# Editing a minibinder against a Bacillus DUF2513 protein

The target is a DUF2513 domain-containing protein from Bacillus, and the sequence used here may be just one domain of it.

Target sequence: MKLNHDCVRLLMLEFEEKLGLNDDICLSDIKSSKIADKFGQDETIYCVTKLIETEYLIGSIQRGGNEIWDIIVSSISFSGHEFLDNIRDDGIWKDTKAKISQLASVSLPTVSQVAAAFIKSRIGL

Starting design, a minibinder of 63 residues: NMLKIEIKILKIILKFLYKQTKKYYRKTIADPKNKKNEIKYLELVVIKHFIEKRVEYVEKLLQ

Structure prediction before any mutation:
């Protein structure tokens, strides 16, 4: 399954809004989210697993057989916040997607670096 | 009829299990030396997973 960068961005924005000191997000919450309504449960869950694996989200994935049995997301990491800040602006995001759209696969750190470069250009650096 | 009652009961149990799973996850990360918390967390994940599977199966039957 390809990583949907729009799904990733919307998930990070949603998690920034909803994560609190004692408000973990579990697999059931992910399945019933508006992001899952838009992209489907499988794609949304896949994106969350990659965000945990890249350590942009702090959490746990429990697997059994060929299935994910649980996910808990507890916070956004420092690097996750840096990523989110790079891709938050709609104009930066549009430019970033246009730049990477011709590539077969782009890692999330690379997406972040491309977004950061557009930010630097916009402010004259 | 009986299947609809079963789903309602199972969903109530699931709400409790979601809270307990989150609770023992937090206890696990707060006190990593106490392996009893991690064991309880994993037991809750297993229990809730099989209940979720039962709900999915019954919902399919009621379509």
């Amino acid at each position: 399954m390809k990583l949907n960068h729009d799904c990733v961005r919307l998930l990070m924005l949603e998690f920034e809004e909803k994560l609190g000191l004692n408000d973990d997000i579990c697999l059931s919450d992910i399945k019933s989210s508006k992001i899952a309504d838009k992209f489907g449960q499988d794609e949304t869950i896949y994106c969350v697993t990659k965000l945990i694996e890249t350590e942009y989200l702090i959490g746990s994935i429990q697997r059994g057989g060929n299935e994910i049995w649980d996910i808990i997301v507890s916070s956004i990491s420092f690097s996750g916040h840096e990523f989110l800040d790079n891709i938050r602006d709609d104009g930066i995001w549009k430019d970033t997607k246009a730049k990477i759209s011709q590539l077969a696969s782009v890692s999330l750190p690379t997406v972040s670096q491309v977004a950061a470069a557009f930010i630097k250009s916009r402010i004259g650096l | 009829n009986m299947l609809k009652i079963e789903i309602k009961i199972l969903k109530i149990i699931l709400k409790f299990l979601y809270k307990q799973t989150k609770k023992y996850y937090r206890k696990t990360i707060a006190d990593p030396k106490n392996k009893k918390n991690e064991i309880k967390y994993l037991e809750l994940v297993v229990i809730k997973h099989f209940i979720e599977k039962r709900v999915e199966y019954v919902e399919k039957l009621l379509q």

The site takes in a loop and short helix on the target, from Gly20 to Asp29, and strands that carry Ser60, Gln62, Glu67, Trp69, Asp70 and Ile72. The binder meets it with two helices. Every structure and change in binding described here is computed, not measured. Edits are always to the binder, and each step is compared with the current lead, the best design up to that point.

1. In the binder's first helix, Lys22 forms a salt bridge with target Asp29, and Arg26 forms one with target Asp24. Is Lys22Arg/Arg26Tyr something I'd regret ordering? Probably, as predicted binding gets worse. Arg22 pairs with target Asp24 instead, and Tyr26 hydrogen bonds to that same residue. Leaving one of the target's acids without its positive partner may be the cost.

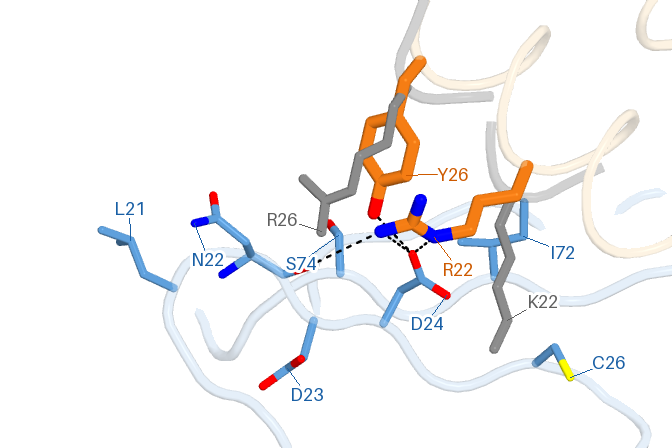
Lys22Arg/Arg26Tyr near target Asp24 and Ser74, with old side chains in gray, new ones in orange and target residues in blue. Each close-up shows one of several predicted models, with close polar atoms joined by dashes; some don't hold up in repeat predictions, and the text doesn't count them.

2. Tyr18, in the first helix, rests against target Ser28, while Val46, in the second, rests against target Trp69. Does Tyr18Asp/Val46Pro loosen the binder's hold? No, the predicted hold becomes firmer, and this design becomes the current lead. Asp18 lies against target Cys26 and hydrogen bonds to target Ser28, whose hydroxyl plausibly suits a short polar partner. Pro46 keeps the tryptophan contact, and either edit could be responsible.

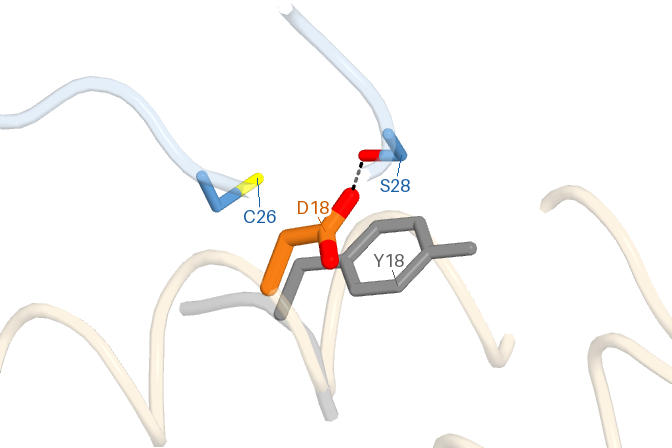
Tyr18Asp beside target Cys26 and Ser28.

3. In the second helix, Leu42 grazes target Gln62, Pro46 touches target Trp69, and His49 hydrogen bonds to target Glu67 and Trp69. True or false: with Leu42Ile/Pro46Arg/His49Trp, the binder falls behind the current lead. True, it is predicted to bind less well. Ile42 and Arg46 make much the same contacts as before, but Trp49 loses the hydrogen bond to target Trp69. The smaller histidine ring may fit better between its partners.

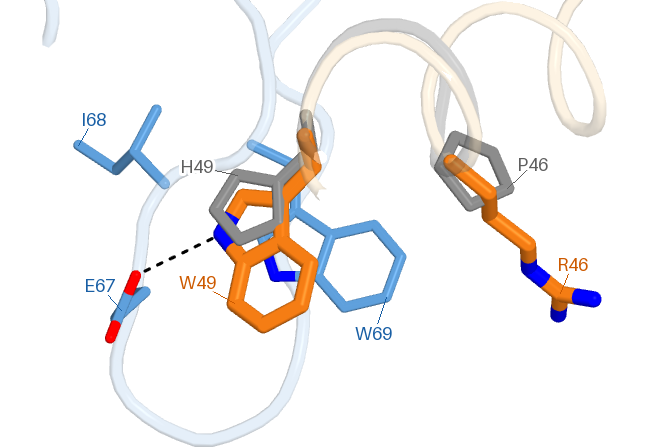
His49Trp and Pro46Arg around target Glu67 and Trp69.

4. Asp18 hydrogen bonds to target Ser28, and Arg26 engages target Asp24 and the backbone of target Asp23. Is Asp18Pro/Arg26Asn predicted to strengthen or weaken binding? To weaken it, by a lot. Pro18 cannot make the serine hydrogen bond and may strain the helix. Asn26 still reaches target Asp24, but has no charge to offer it.

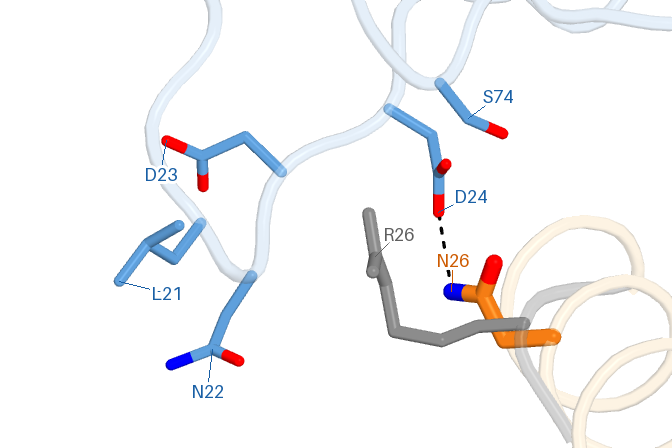
Arg26Asn near target Asp23 and Asp24.

5. Tyr25, in the first helix, covers target Gly59, Ser60 and Ile72. In the second, Pro46 touches target Trp69 and Lys53 pairs with target Glu67. Does Tyr25Gln/Pro46Leu/Lys53Arg hurt binding? Yes, the prediction is much worse. Gln25 hydrogen bonds to target Ser60 but leaves Gly59, Leu46 stays on target Trp69, and Arg53 only brushes target Glu67. Losing both a broad ring and a salt bridge likely contributes.

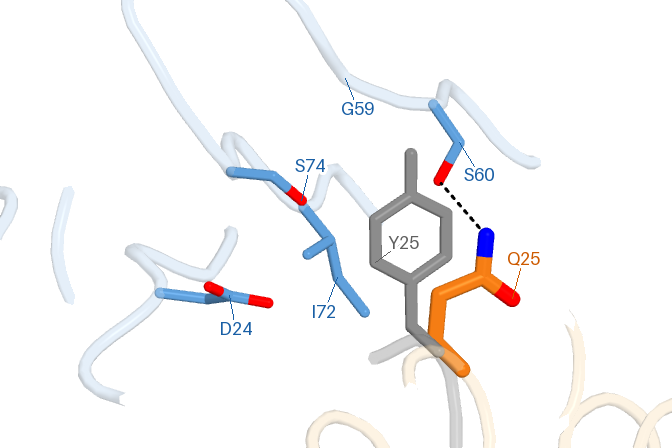
Tyr25Gln beside target Gly59, Ser60 and Ile72.

6. Lys22 lies along target Asp24, Ile25 and Cys26 and pairs with target Asp29, while Arg26 pairs with target Asp24. Would swapping them, Lys22Arg/Arg26Lys, hurt how the binder sticks? Yes, it is predicted to hurt badly. Both new side chains converge on target Asp24, and the bridge to target Asp29 disappears. Net charge is unchanged, which suggests that the placement of each charge matters.

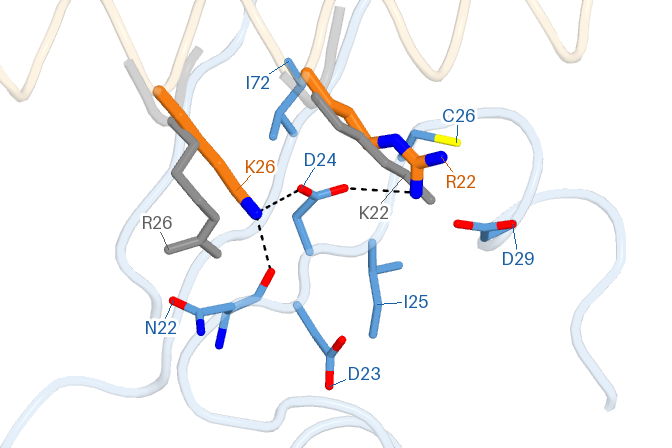
Lys22Arg/Arg26Lys near target Asp24, Cys26 and Asp29.

7. Lys22 bridges to target Asp29, and Glu56, in the second helix, bridges to target Lys31. Would I regret ordering Lys22Gln/Glu56Asp? Probably, since modelled binding drops. Gln22 touches only target Asp24, and Asp56 hardly reaches target Lys31. One edit removes a charge and the other shortens its reach, so the lost salt bridges are a likely cause.

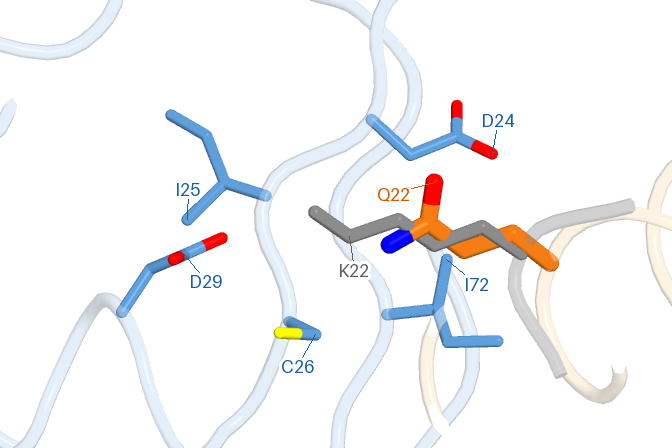
Lys22Gln near target Asp24, Cys26 and Asp29.

8. Asp18 hydrogen bonds to target Ser28, and Lys22 runs along the target's loop to Asp29. Does Asp18Tyr/Lys22Val reduce the binder's hold? Yes, the predicted hold is greatly reduced. The restored Tyr18 only skims target Ser28, and Val22 keeps contact with target Asp24 alone. Valine is presumably too short and nonpolar to stand in for lysine.

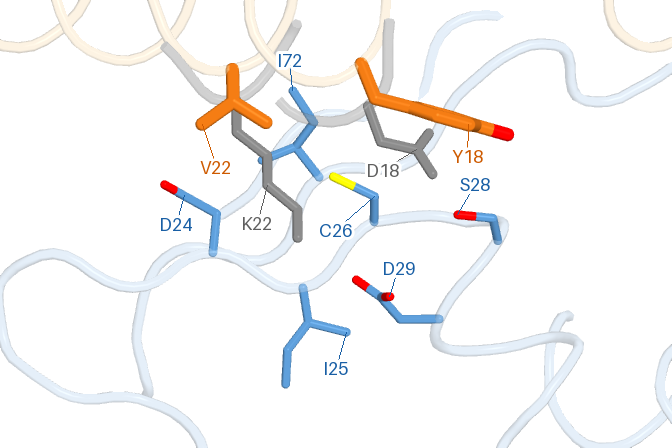
Lys22Val and Asp18Tyr near target Cys26, Ser28 and Asp29.

9. In the second helix, Leu42 has slight contact with target Gln62, as does Glu52 with target Ser28 and Trp69. True or false: Leu42Phe/Glu52Ala no longer matches the current lead. False, it is predicted to bind about as well, and the lead stays. Phe42 settles against target Gln62, while Ala52 has no lasting contact. These positions seem tolerant, though a gain and a loss could be cancelling.

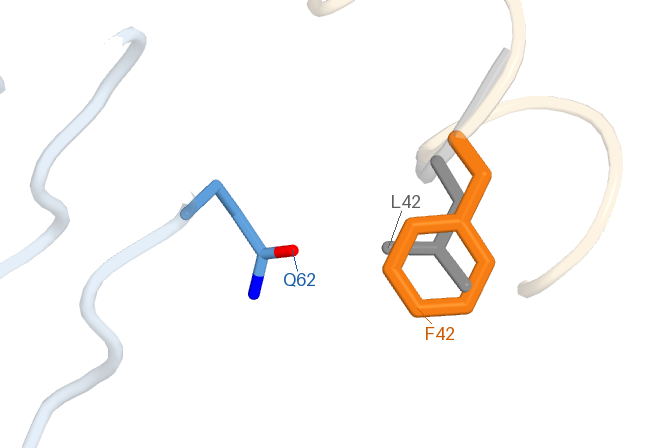
Leu42Phe beside target Gln62.

10. Lys22 and Lys53 form salt bridges with target Asp29 and Glu67, respectively. Should Lys22Gln/Lys53Ser strengthen or weaken binding? It is predicted to weaken it sharply, and the binder cannot be placed reliably on the target. Lys22Gln costs less in step 7, where Lys53 remains, hinting that the pairing with target Glu67 matters too.

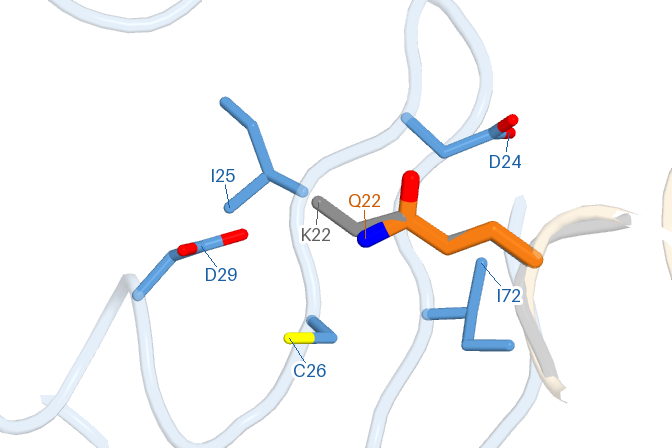
Lys22Gln, overlaid on the earlier design's pose, near target Asp24 and Asp29.

11. Lys22 and Arg26 present positive charges to target Asp29 and Asp24. Does Lys22Phe/Arg26Asn hurt binding? Yes, severely, in the prediction. Phe22 nestles against target Asp24, Ile25, Cys26 and Ile72, and Asn26 hydrogen bonds to target Asp24. Both salt bridges are gone, however, and close packing apparently does not replace them on this acidic surface.

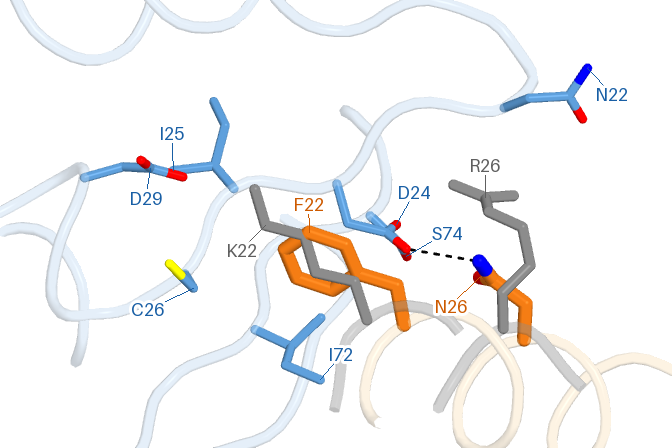
Lys22Phe/Arg26Asn near target Asp24, Cys26, Asp29 and Ile72.

12. Lys22 pairs with target Asp29, and Tyr25 and the second helix's Tyr41 both touch target Ser60 and Ile72. Would Lys22Asp/Tyr25Phe/Tyr41Asp hurt how the binder sticks? Yes, predicted binding falls steeply, and no trustworthy bound arrangement emerges. There are no new contacts to read, but adding acids opposite an acidic site plausibly causes repulsion.

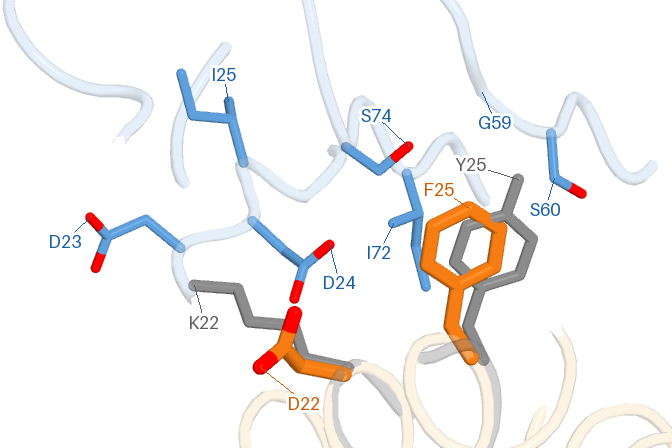
Lys22Asp and Tyr25Phe, overlaid on the earlier design's pose, near target Asp24, Ser60 and Ile72.

13. Thr21, in the first helix, grazes target Asp70 and Ile72, while Met2 and Lys40 make no regular contact. Is Met2Pro/Thr21Arg/Lys40Ala an order I'd regret? No, predicted binding improves, and it becomes the current lead. The long Arg21 forms a salt bridge with target Asp70, and Tyr41 gains a hydrogen bond to the same acid, although Glu56 loses target Lys31. Pro2 and Ala40 stay off the interface, making arginine the likeliest contributor, but it is not tested alone.

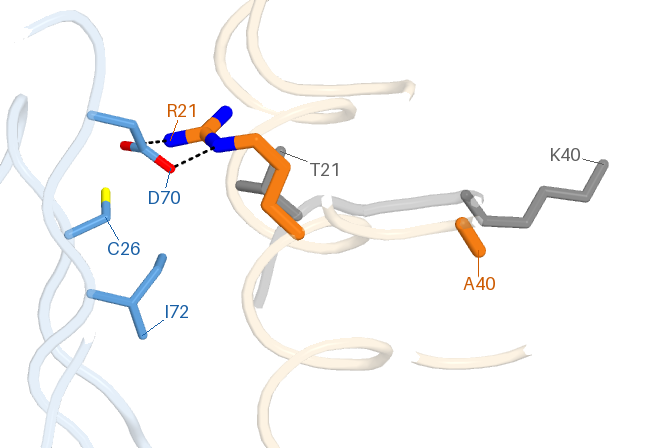
Thr21Arg and Lys40Ala, shown with target Cys26, Asp70 and Ile72.

14. Lys8, in the first helix, and Glu43 and Glu59, in the second, have no stable contact with the target. Does Lys8Ala/Glu43Ser/Glu59Lys loosen the hold? No, the predicted hold is essentially unaffected, and the edits are not kept. The replacements do not engage the target either, so extra net positive charge seems of little use away from the site.

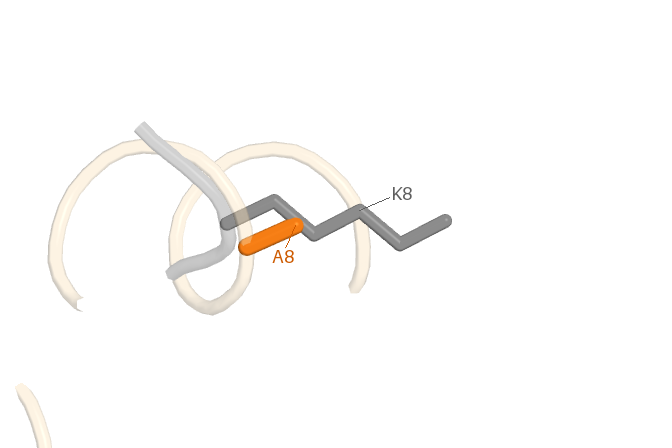
Lys8Ala, with no target residue close enough to draw.

15. In the first helix, Ile7 is clear of the target and Ile29 brushes target Ser74. In the second, Lys48 engages target Asp70 and the backbone of target Trp69. True or false: Ile7Leu/Ile29Gln/Lys48Ser binds less well than the current lead. False, predicted binding is about equal, and the lead stands. None of the new residues keeps a target contact. Lys48 may be dispensable because Arg21 also serves target Asp70, or because Glu52 picks up a salt bridge with target Lys31.

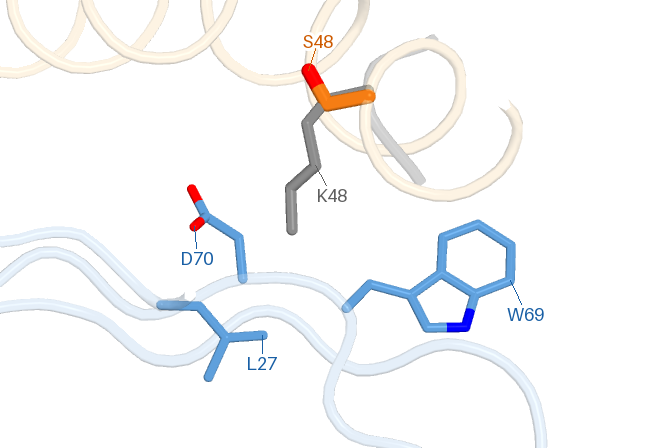
Lys48Ser near target Trp69 and Asp70.

16. Asp18 hydrogen bonds to target Ser28, Tyr41 touches target Gln62, Asp70 and Ile72, and Pro46 meets target Trp69. Is Asp18Ser/Tyr41Ile/Pro46Met expected to strengthen or weaken binding? To weaken it greatly. Ser18 loses touch with the target, Ile41 retains only target Gln62, and Met46 stays on the tryptophan. Arg21 also shifts toward target Asp24. The lost hydrogen bonds at 18 and 41 may share the blame.

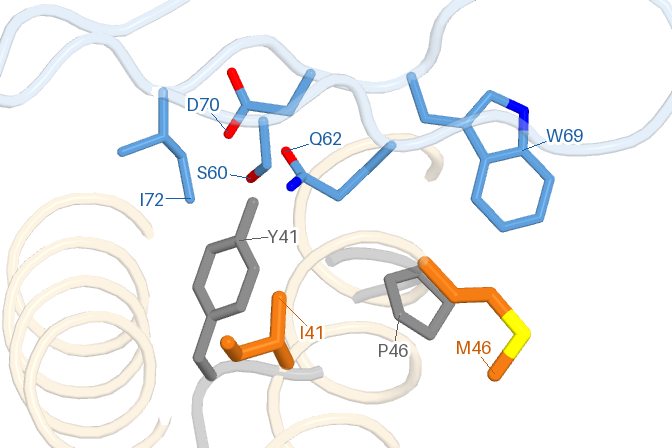
Tyr41Ile and Pro46Met near target Gln62, Trp69, Asp70 and Ile72.

17. Asp18 sits against target Cys26 and Ser28, and His49 hydrogen bonds to target Glu67 and Trp69. Does Asp18Ser/His49Tyr hurt binding? Yes, the modelled loss is large. Ser18 again falls out of contact, and Lys22 loses its bridge to target Asp29. Tyr49, like the earlier tryptophan, hydrogen bonds to target Glu67 but not Trp69. Weaker anchoring of both helices could explain the drop.

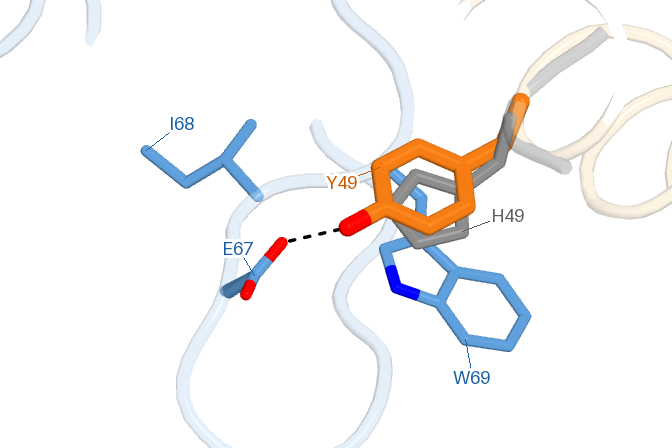
His49Tyr beside target Glu67 and Trp69.

18. Asp18 and Lys22 hold target Ser28 and Asp29, while Glu52 just reaches target Trp69. Would Asp18Ser/Lys22Tyr/Glu52Val hurt how the binder sticks? Yes, it is predicted to hurt a great deal, and the binder's position becomes uncertain. Contacts cannot explain this result, though it fits the earlier losses involving positions 18 and 22.

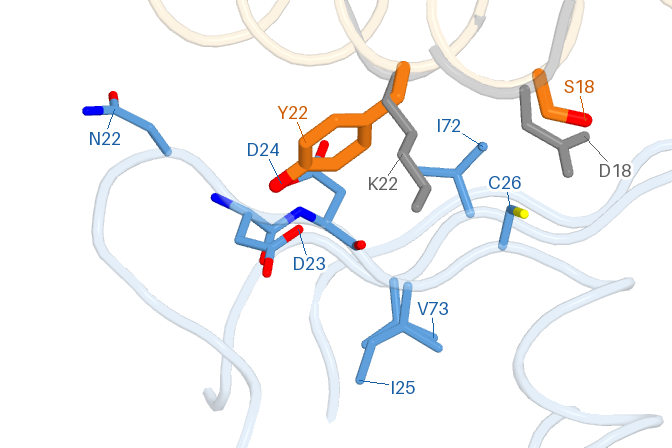
Lys22Tyr and Asp18Ser, overlaid on the earlier design's pose, near target Asp24, Ile25 and Cys26.

The best design is the one from step 13, carrying Met2Pro/Tyr18Asp/Thr21Arg/Lys40Ala/Val46Pro. It is predicted to bind better than the start, and its interface is modelled with confidence.

Final sequence: NPLKIEIKILKIILKFLDKQRKKYYRKTIADPKNKKNEIAYLELVPIKHFIEKRVEYVEKLLQ

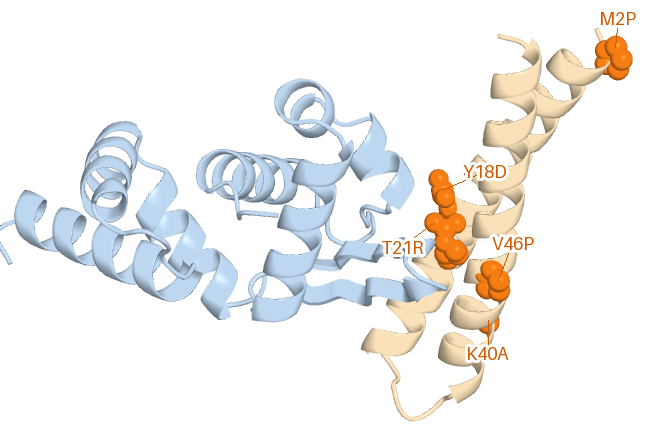
The final complex, with the target in pale blue, the binder in pale orange and side chains that differ from the start as orange spheres.

So what does this target want? Edits always come in groups here, so each preference is an inference. The predictions favor positive side chains placed at particular target acids: Arg21 at Asp70, Lys22 at Asp29, Arg26 at Asp24 and Lys53 at Glu67. The evidence is broadest for Lys22, since every variant replacing it fares worse, even with arginine.

They also favor Asp18 hydrogen bonding to target Ser28, the rings of Tyr25 and Tyr41 over the strands around target Ile72, and a compact, polar His49 between target Glu67 and Trp69. Binder Val45, Pro46 and Phe50 surround that tryptophan, although the contacts do not show why proline should be preferred. Positions 42, 48 and 52 appear more forgiving.

The predictions argue against trading salt bridges for bulk, putting larger rings at 49, shrinking Asp18 to serine, or adding acids at 22 and 41.